Biochemist: Which surface of the target does the binder cover? The target is SFRICE_012726 from Ditrysia, possibly a single domain of it, and the binder is a 69-residue minibinder.

Target sequence: MTEPELVEDFFGVYLLYCTNPKYKGRTYVGYTRDPNRRIMQHNKGIWAGGAHRTNNKGPWKMVVIVHGFPNNISALRFEWAWQNPTNSIRLQHLNLKKIPRKESEFKFKLRILSEMLRVGPWCRLPLIIRWLEPEYREEFPKQNIVSNYSFERHY

Starting binder: DVVERAAAEARRRFDLSSVSDDSLRAFIRDFFTDIPPGVSDDGRVAHAVQLIERVVEHGFVEAIRRFGQ

In silico complex, binder last:
């Protein structure tokens, strides 16, 4: 089935979680157009196209992916902001710093994500949040549902 | 200026031969609108190079080449 209109514009920004007991809880934020292939690359290492930061530390799980970006540059800028929240003009006012001893790296990355989805320009995009490992969703900050934010409930 | 520094560093590290100076500078200048004015020039260069590295790694140099079109 290749003749109907295809979804040609999957641009995904994802969060990995390390399950190796030696490196448990380490995270990696990345970009992909093919999440199934990408997680295999990370777990196979740099020789298969993985990343230096994930190399030899697996296994990794891709726990959440954000997609629906209008183009690859938009997605890469989202990735950059997620990796650099203190240097993004969109996030700087929130002073996002990991809470020592009380907040895991993973929980912090999810808190950054939750704030990114609430600010422009991303709050105005039709972004889709897909939880690939549903048990990990529990650490995502729970929003109180407020009626004047109904547009943002598409998460 | 800081845009030209970032462009020069990006060209030193990556094959951007298909990208005009105008497109590369426009891309970097536009990205700098995401960075607060308090970030140092060195920090701006590093962030621009980091973003361009990701573009190159994913094979999207064409997106930079077309920037400003």
């Amino acid at each position: 089935m290749t003749e109907p209109e295809l979804v040609e514009d999957f641009f995904g920004v994802y969060l990995l979680y390390c399950t190796n007991p030696k490196y448990k809880g380490r995270t990696y934020v990345g970009y992909t157009r093919d999440p199934n292939r990408r997680i295999m690359q990370h777990n196979k290492g740099i020789w298969a196209g993985g990343a230096h930061r994930t190399n030899n530390k697996g296994p990794w799980k891709m726990v959440v992916i954000v997609h629906g970006f209008p183009n690859n540059i938009s997605a890469l800028r989202f990735e950059w902001a997620w990796q650099n929240p203190t240097n993004s003009i969109r996030l700087q006012h929130l002073n996002l710093k990991k809470i020592p001893r009380k907040e895991s790296e993973f929980k912090f990355k999810l808190r950054i994500l939750s704030e990114m989805l609430r600010v422009g320009p991303w709050c105005r995009l039709p972004l889709i949040i897909r939880w690939l490992e549903p048990e990990y969703r529990e650490e995502f900050p729970k929003q109180n549902i407020v009626s004047n934010y109904s547009f943002e409930r598409h998460y | 200026d800081v845009v030209e520094r970032a462009a020069a560093e990006a060209r030193r590290r990556f094959d951007l031969s298909s990208v005009s100076d105008d497109s590369l500078r426009a891309f970097i200048r536009d990205f700098f609108t995401d960075i607060p004015p308090g970030v140092s020039d060195d920090g701006r260069v590093a962030h621009a190079v980091q973003l361009i590295e990701r573009v190159v790694e994913h094979g999207f140099v064409e997106a930079i080449r077309r920037f400003g079109q």

Structural biologist: A largely helical face, where the target's Ile73, Leu76 and Trp80 offer hydrophobic surface beside the charged Arg77 and Glu79. The target's Tyr31 and Asn72 lie at one end, and its Asn87, Ile89 and Arg90 at the other. The binder covers this with its second, third and fourth helices and the loop after the second. All structures and binding changes here are computed, not measured in a lab.

Biochemist: Each round is compared with the best design so far, the baseline. What does A63P do?

Structural biologist: It is predicted to weaken binding. Ala63, in the binder's fourth helix, rests against the target's Ile73, and proline does too. Proline lacks the amide hydrogen used in helical hydrogen bonding, so the cost may lie in the helix itself.

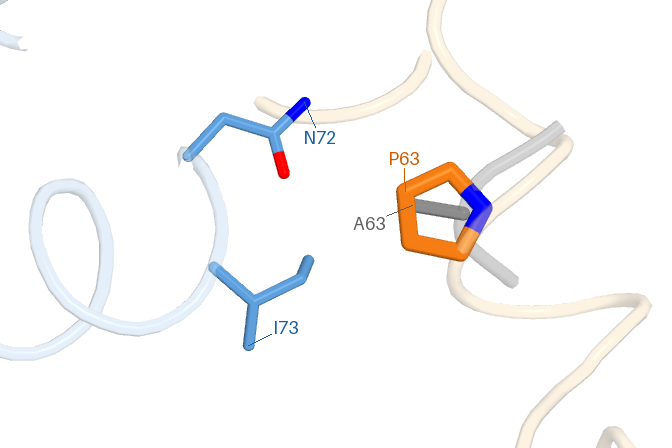
A63P near the target's Asn72 and Ile73, with the old side chain gray, the new one orange and target residues blue. Throughout, dashed lines are the polar contacts of just the one model drawn; the text follows the consensus of the predictions, so the two can differ.

Biochemist: What about D30E with I35V?

Structural biologist: The predicted effect is strongly negative. In the baseline, Asp30 in the second helix forms a salt bridge and a backbone hydrogen bond with the target's Arg77, while Ile35 in the loop lies against the target's Trp80. The variant cannot be placed reliably. A longer acid or a shorter hydrophobic side chain could each spoil the fit.

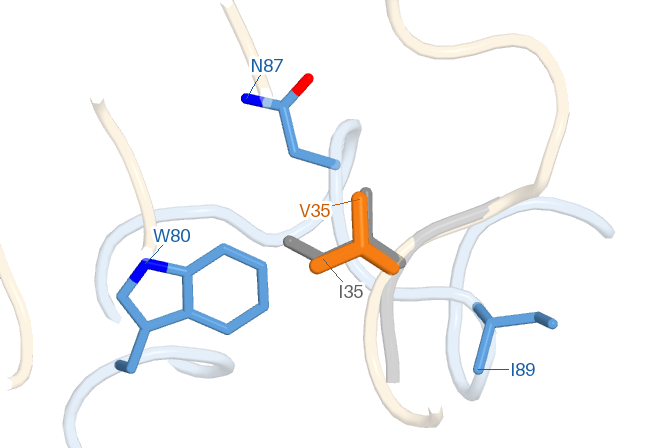
I35V with the target's Trp80, Asn87 and Ile89.

Biochemist: And D34T together with H47T?

Structural biologist: That pair falls far behind in the prediction, with no dependable binding arrangement. Asp34, ending the second helix, normally pairs with the target's Arg77 and Arg90, and its backbone bonds to that of Ile89. His47, in the third helix, hydrogen-bonds to the target's Trp80 and Asn87. Threonine has neither aspartate's charge nor histidine's reach, but I can't divide the blame.

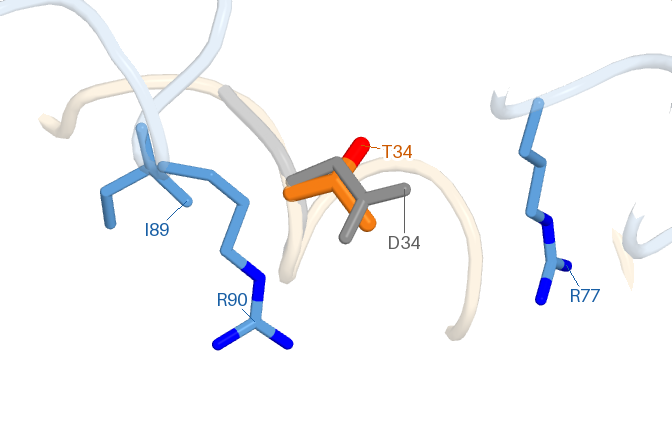
D34T with the target's Arg77, Ile89 and Arg90.

Biochemist: How does R54V fare?

Structural biologist: It is predicted to weaken binding sharply. Arg54 reaches from the third helix to form a salt bridge with the target's Glu79. Valine is short and uncharged, and the position of the binder becomes uncertain. Since this is a lone mutation, the arginine itself appears important.

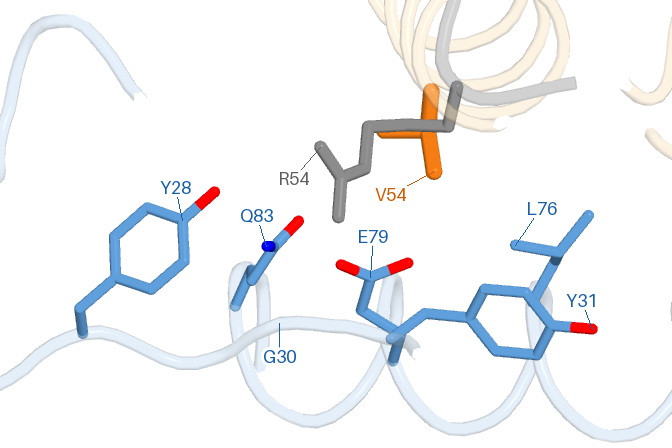
R54V amid the target's Tyr31, Leu76, Glu79 and Gln83.

Biochemist: What happens with A63T?

Structural biologist: It comes out behind in the prediction. Threonine keeps alanine's contact with the target's Ile73 and adds a hydrogen bond to Asn72, so the contacts don't explain the loss. Its branch next to the backbone may suit the helix less well.

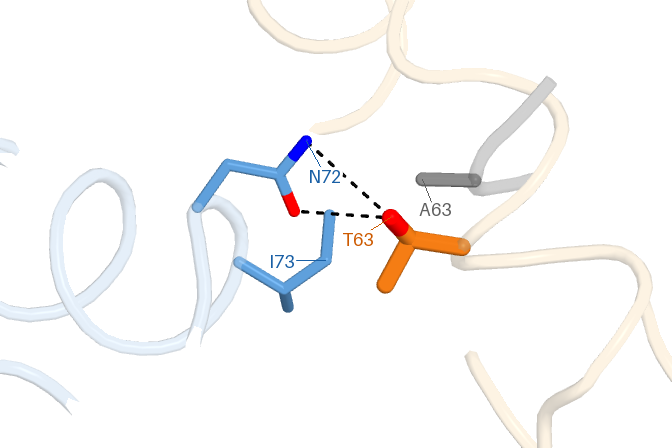
A63T beside the target's Asn72 and Ile73.

Biochemist: And F27I, in the second helix?

Structural biologist: That is predicted to strengthen binding, and it becomes the baseline. Isoleucine meets the target's Ile73 just as phenylalanine does, but its neighbours shift. The binder's Phe31 trades the target's Trp80 for Ile73, its Leu51 reaches Trp80, and its Thr33 hydrogen-bonds to Arg77, while some packing near the target's Asn87 and Ser88 goes. The smaller side chain may let the surfaces settle together better.

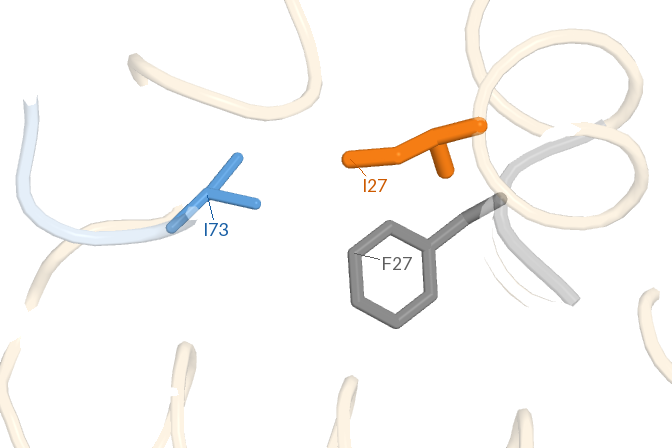
F27I next to the target's Ile73.

Biochemist: With Ile27 in place, what does P36L do?

Structural biologist: The predicted effect is negative, and large. Pro36, in the binder's loop, touches the target's Ile89 and Gln92. Leucine keeps those, adds Asn87 and Ser88, and makes a backbone hydrogen bond with Asn87, which its free amide hydrogen may allow. The contacts alone would suggest a gain and don't account for the result.

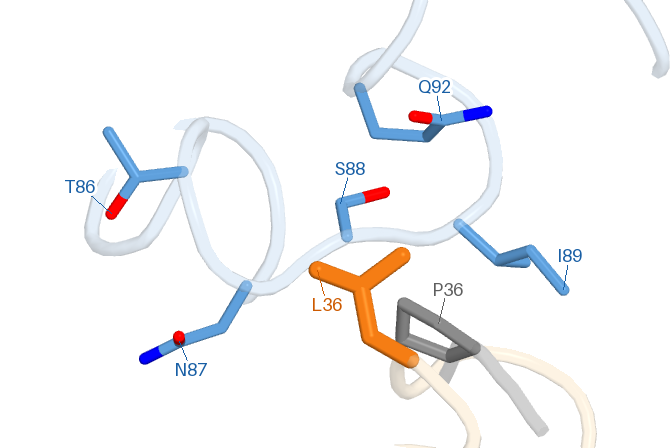
P36L with the target's Asn87, Ser88, Ile89 and Gln92.

Biochemist: How about I35T with R54I?

Structural biologist: Together they are predicted to weaken binding greatly, and no trustworthy complex emerges. In the baseline, Ile35 covers the target's Trp80, and Arg54 lies along Leu76 while pairing with Glu79. Threonine makes the first site more polar and isoleucine strips the charge from the second. The latter echoes R54V, so I35T may or may not add to the damage.

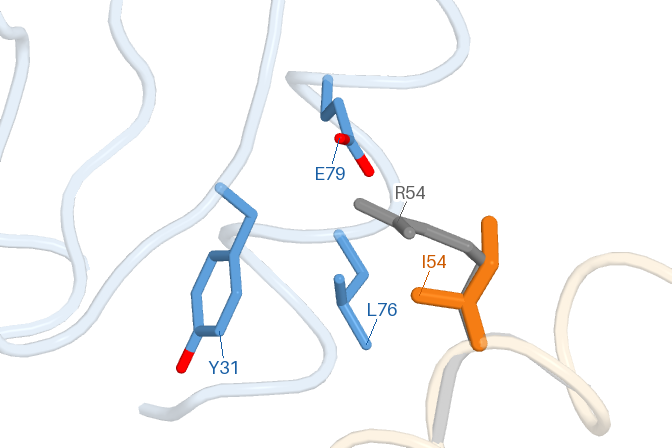
R54I, with the variant laid onto the earlier design's pose, near the target's Tyr31, Leu76 and Glu79.

Biochemist: What does L51F do in the third helix?

Structural biologist: It comes out far behind in the prediction. Leu51 touches the target's Trp80, and phenylalanine spreads onto Leu76 and Arg77 as well. Meanwhile the binder's Phe31 leaves Ile73 and Arg77 for Trp80, and its Arg54 comes off Leu76. The ring seems to win its contacts by displacing neighbours in this baseline.

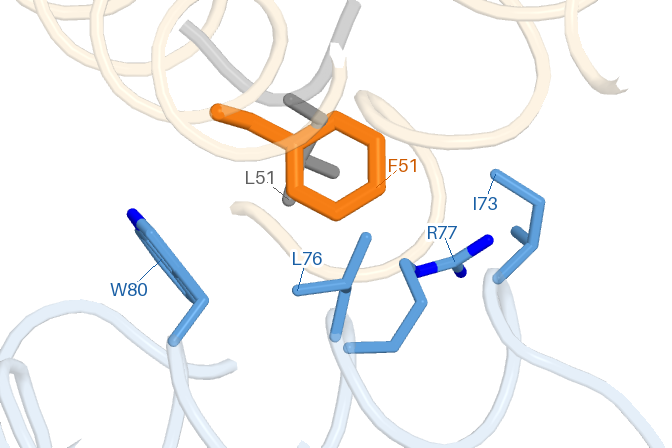
L51F among the target's Ile73, Leu76, Arg77 and Trp80.

Biochemist: And P36V combined with F60H?

Structural biologist: The predicted effect is positive, and both mutations join the baseline. Val36 keeps proline's contacts with the target's Ile89 and Gln92, and adds packing and a backbone hydrogen bond with Asn87. In the fourth helix, His60 lies against the target's Tyr31, Arg33 and Asn72 as Phe60 does, but its ring nitrogens allow hydrogen bonds to Tyr31 and Asn72. A polar ring plausibly suits that polar patch, though either mutation could supply the gain.

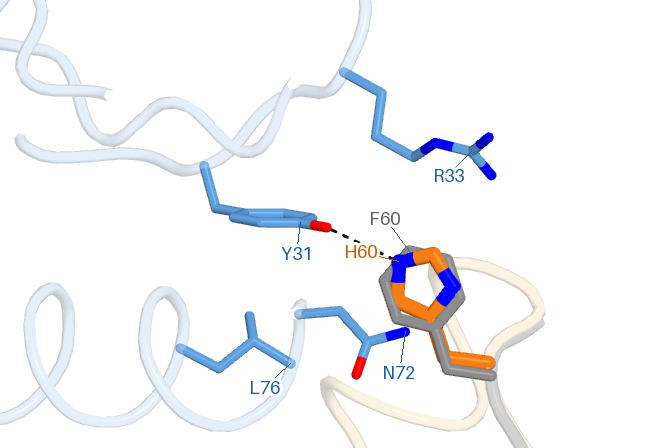
F60H with the target's Tyr31, Arg33, Asn72 and Leu76.

Biochemist: What about A63K?

Structural biologist: It is predicted to weaken binding. Lysine touches the target's Asn72 as well as Ile73, and the binder's Leu51 picks up Leu76, but its Ile27 loses Ile73. With proline and threonine also behind, I infer that this spot prefers a small residue that sits comfortably in a helix.

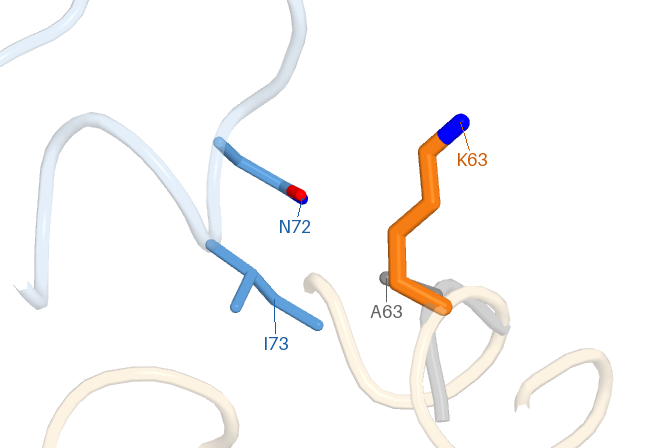
A63K beside the target's Asn72 and Ile73.

Biochemist: How does R54S compare?

Structural biologist: It trails the baseline by a wide margin in the prediction. Serine still touches the target's Leu76, but the salt bridge to Glu79 is gone. Polarity alone seems a poor substitute for arginine's length and charge.

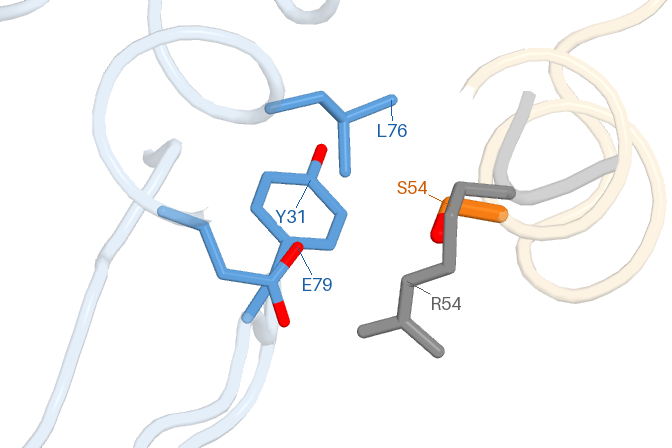
R54S near the target's Tyr31, Leu76 and Glu79.

Biochemist: And T33S, in the second helix?

Structural biologist: It comes out ahead in the prediction and is carried forward. Thr33 hydrogen-bonds to the target's Arg77 and, through a backbone group, to Arg90, whereas serine only grazes Arg77 and Ile89. Elsewhere, the binder's Phe31 moves from Ile73 back to Trp80, its Val36 gains Ser88, and its Val39 meets Asn87. The benefit may be indirect, with the smaller residue letting the loop sit closer.

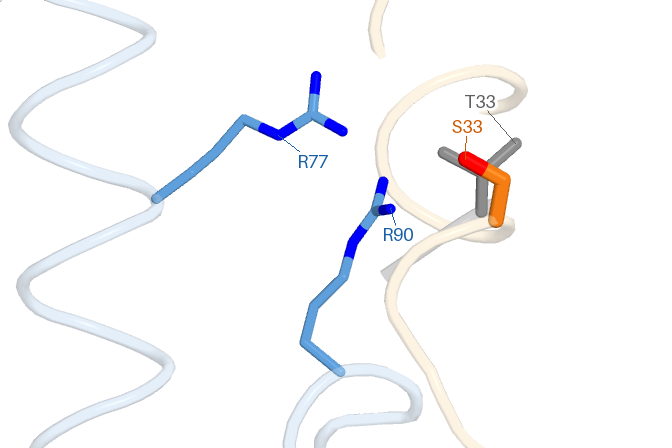
T33S with the target's Arg77 and Arg90.

Biochemist: What does L51F do on this baseline?

Structural biologist: Predicted binding is essentially unchanged, so leucine stays. Leu51 now rests on the target's Leu76 and Arg77, and phenylalanine adds Ile73. The binder's Val55 also reaches Ile73, while its Phe31 again loses Arg77. A mutation that was very costly is now neutral, which suggests that room for the ring depends on the surrounding residues.

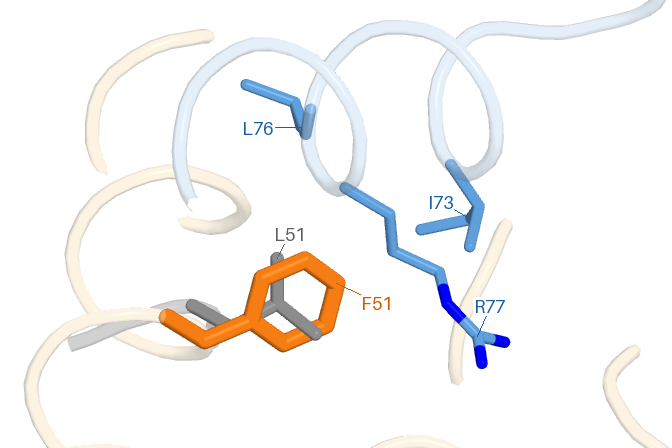
L51F against the target's Ile73, Leu76 and Arg77.

Biochemist: How does V36K fare?

Structural biologist: The predicted effect is negative. Lysine keeps the backbone bond with the target's Asn87 and adds a hydrogen bond to the backbone of Thr86, but gives up valine's packing on Ser88 and Ile89. The binder's Phe31 and Ile35 also come off Trp80. Leucine, valine and lysine all make the Asn87 bond, so it cannot guarantee a gain, and compactness may matter more.

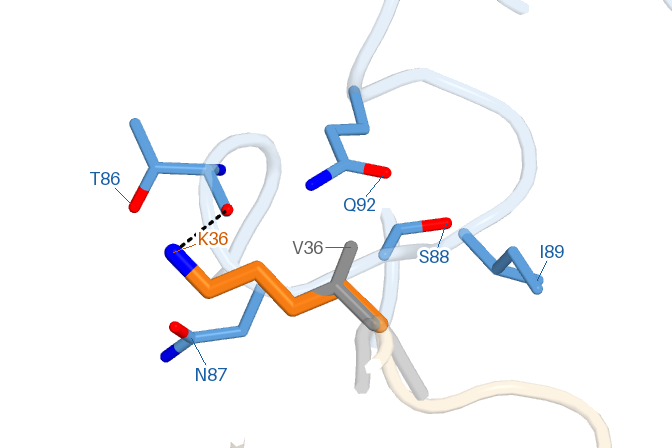
V36K with the target's Thr86, Asn87, Ser88, Ile89 and Gln92.

Biochemist: What about R54K with H58F, both in the third helix?

Structural biologist: The pair is predicted to weaken binding. Lys54 keeps the salt bridge to the target's Glu79, touches Leu76, and avoids arginine's closeness to the like-charged target Arg38. Phe58 meets the target's Tyr31 as histidine does. Farther off, the binder's His47 loses its hydrogen bond to Asn87, and its Phe31 swaps Trp80 for Ile73. The loss is milder than with uncharged residues at 54, consistent with the charge mattering, but I can't assign it to either mutation.

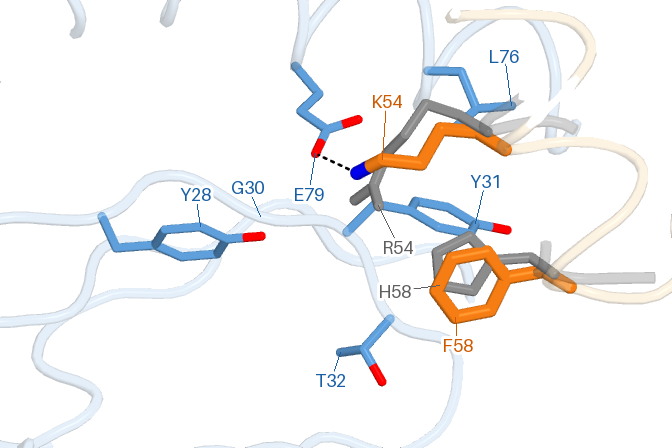
R54K and H58F with the target's Tyr28, Tyr31, Leu76 and Glu79.

Biochemist: And F31G with R54E?

Structural biologist: The predicted effect is heavily negative. Phe31, in the second helix, lies across the target's Arg77 and Trp80, and glycine makes no lasting contact. Glu54 touches the target's Leu76 but puts a negative charge beside Glu79, replacing attraction with likely repulsion. The bond from the binder's His47 to Asn87 goes too. Either mutation could be harmful.

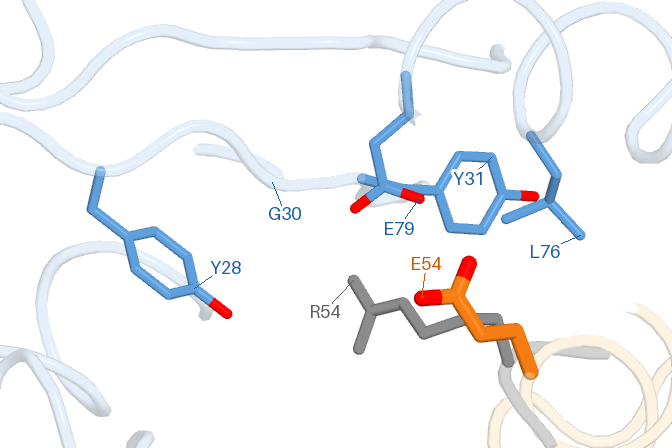
R54E near the target's Tyr31, Leu76 and Glu79.

Biochemist: Which design is best overall?

Structural biologist: The one carrying F27I, T33S, P36V and F60H. It comes out far ahead of the start in the prediction, with a confidently modelled interface.

Final binder: DVVERAAAEARRRFDLSSVSDDSLRAIIRDFFSDIVPGVSDDGRVAHAVQLIERVVEHGHVEAIRRFGQ

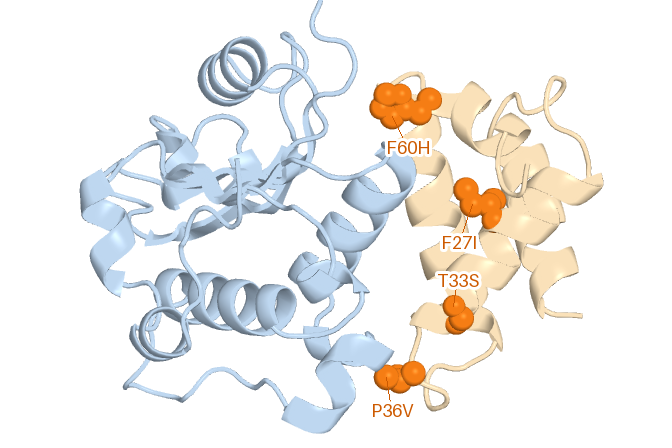
The whole final complex, with the target pale blue, the binder pale orange and side chains that differ from the start as orange spheres.

Biochemist: So what does this target want from a binder?

Structural biologist: The predictions favor a hydrophobic centre bordered by matched charges. The clearest preference is arginine at binder position 54, facing the target's Glu79. The binder's Asp30 and Asp34 complement the target's Arg77, with Asp34 also reaching Arg90. Its Phe31, Ile35 and His47 surround Trp80, and His47 also bonds to Asn87. Those residues were changed only in pairs, so their individual worth is less certain.

Elsewhere the predictions favor modest size: Ile27 and Ala63 against the target's Ile73, Leu51 against Leu76, and serine at binder position 33. Compact Val36 by the target's Asn87 and hydrogen-bonding His60 by its Tyr31 and Asn72 are favored as a pair.

They disfavor uncharged or acidic residues at binder position 54, leucine or lysine at 36, and proline, threonine or lysine at 63, while phenylalanine at 51 is neutral at best. On this surface, an extra contact does not by itself mean stronger predicted binding, so check what the neighbouring residues give up.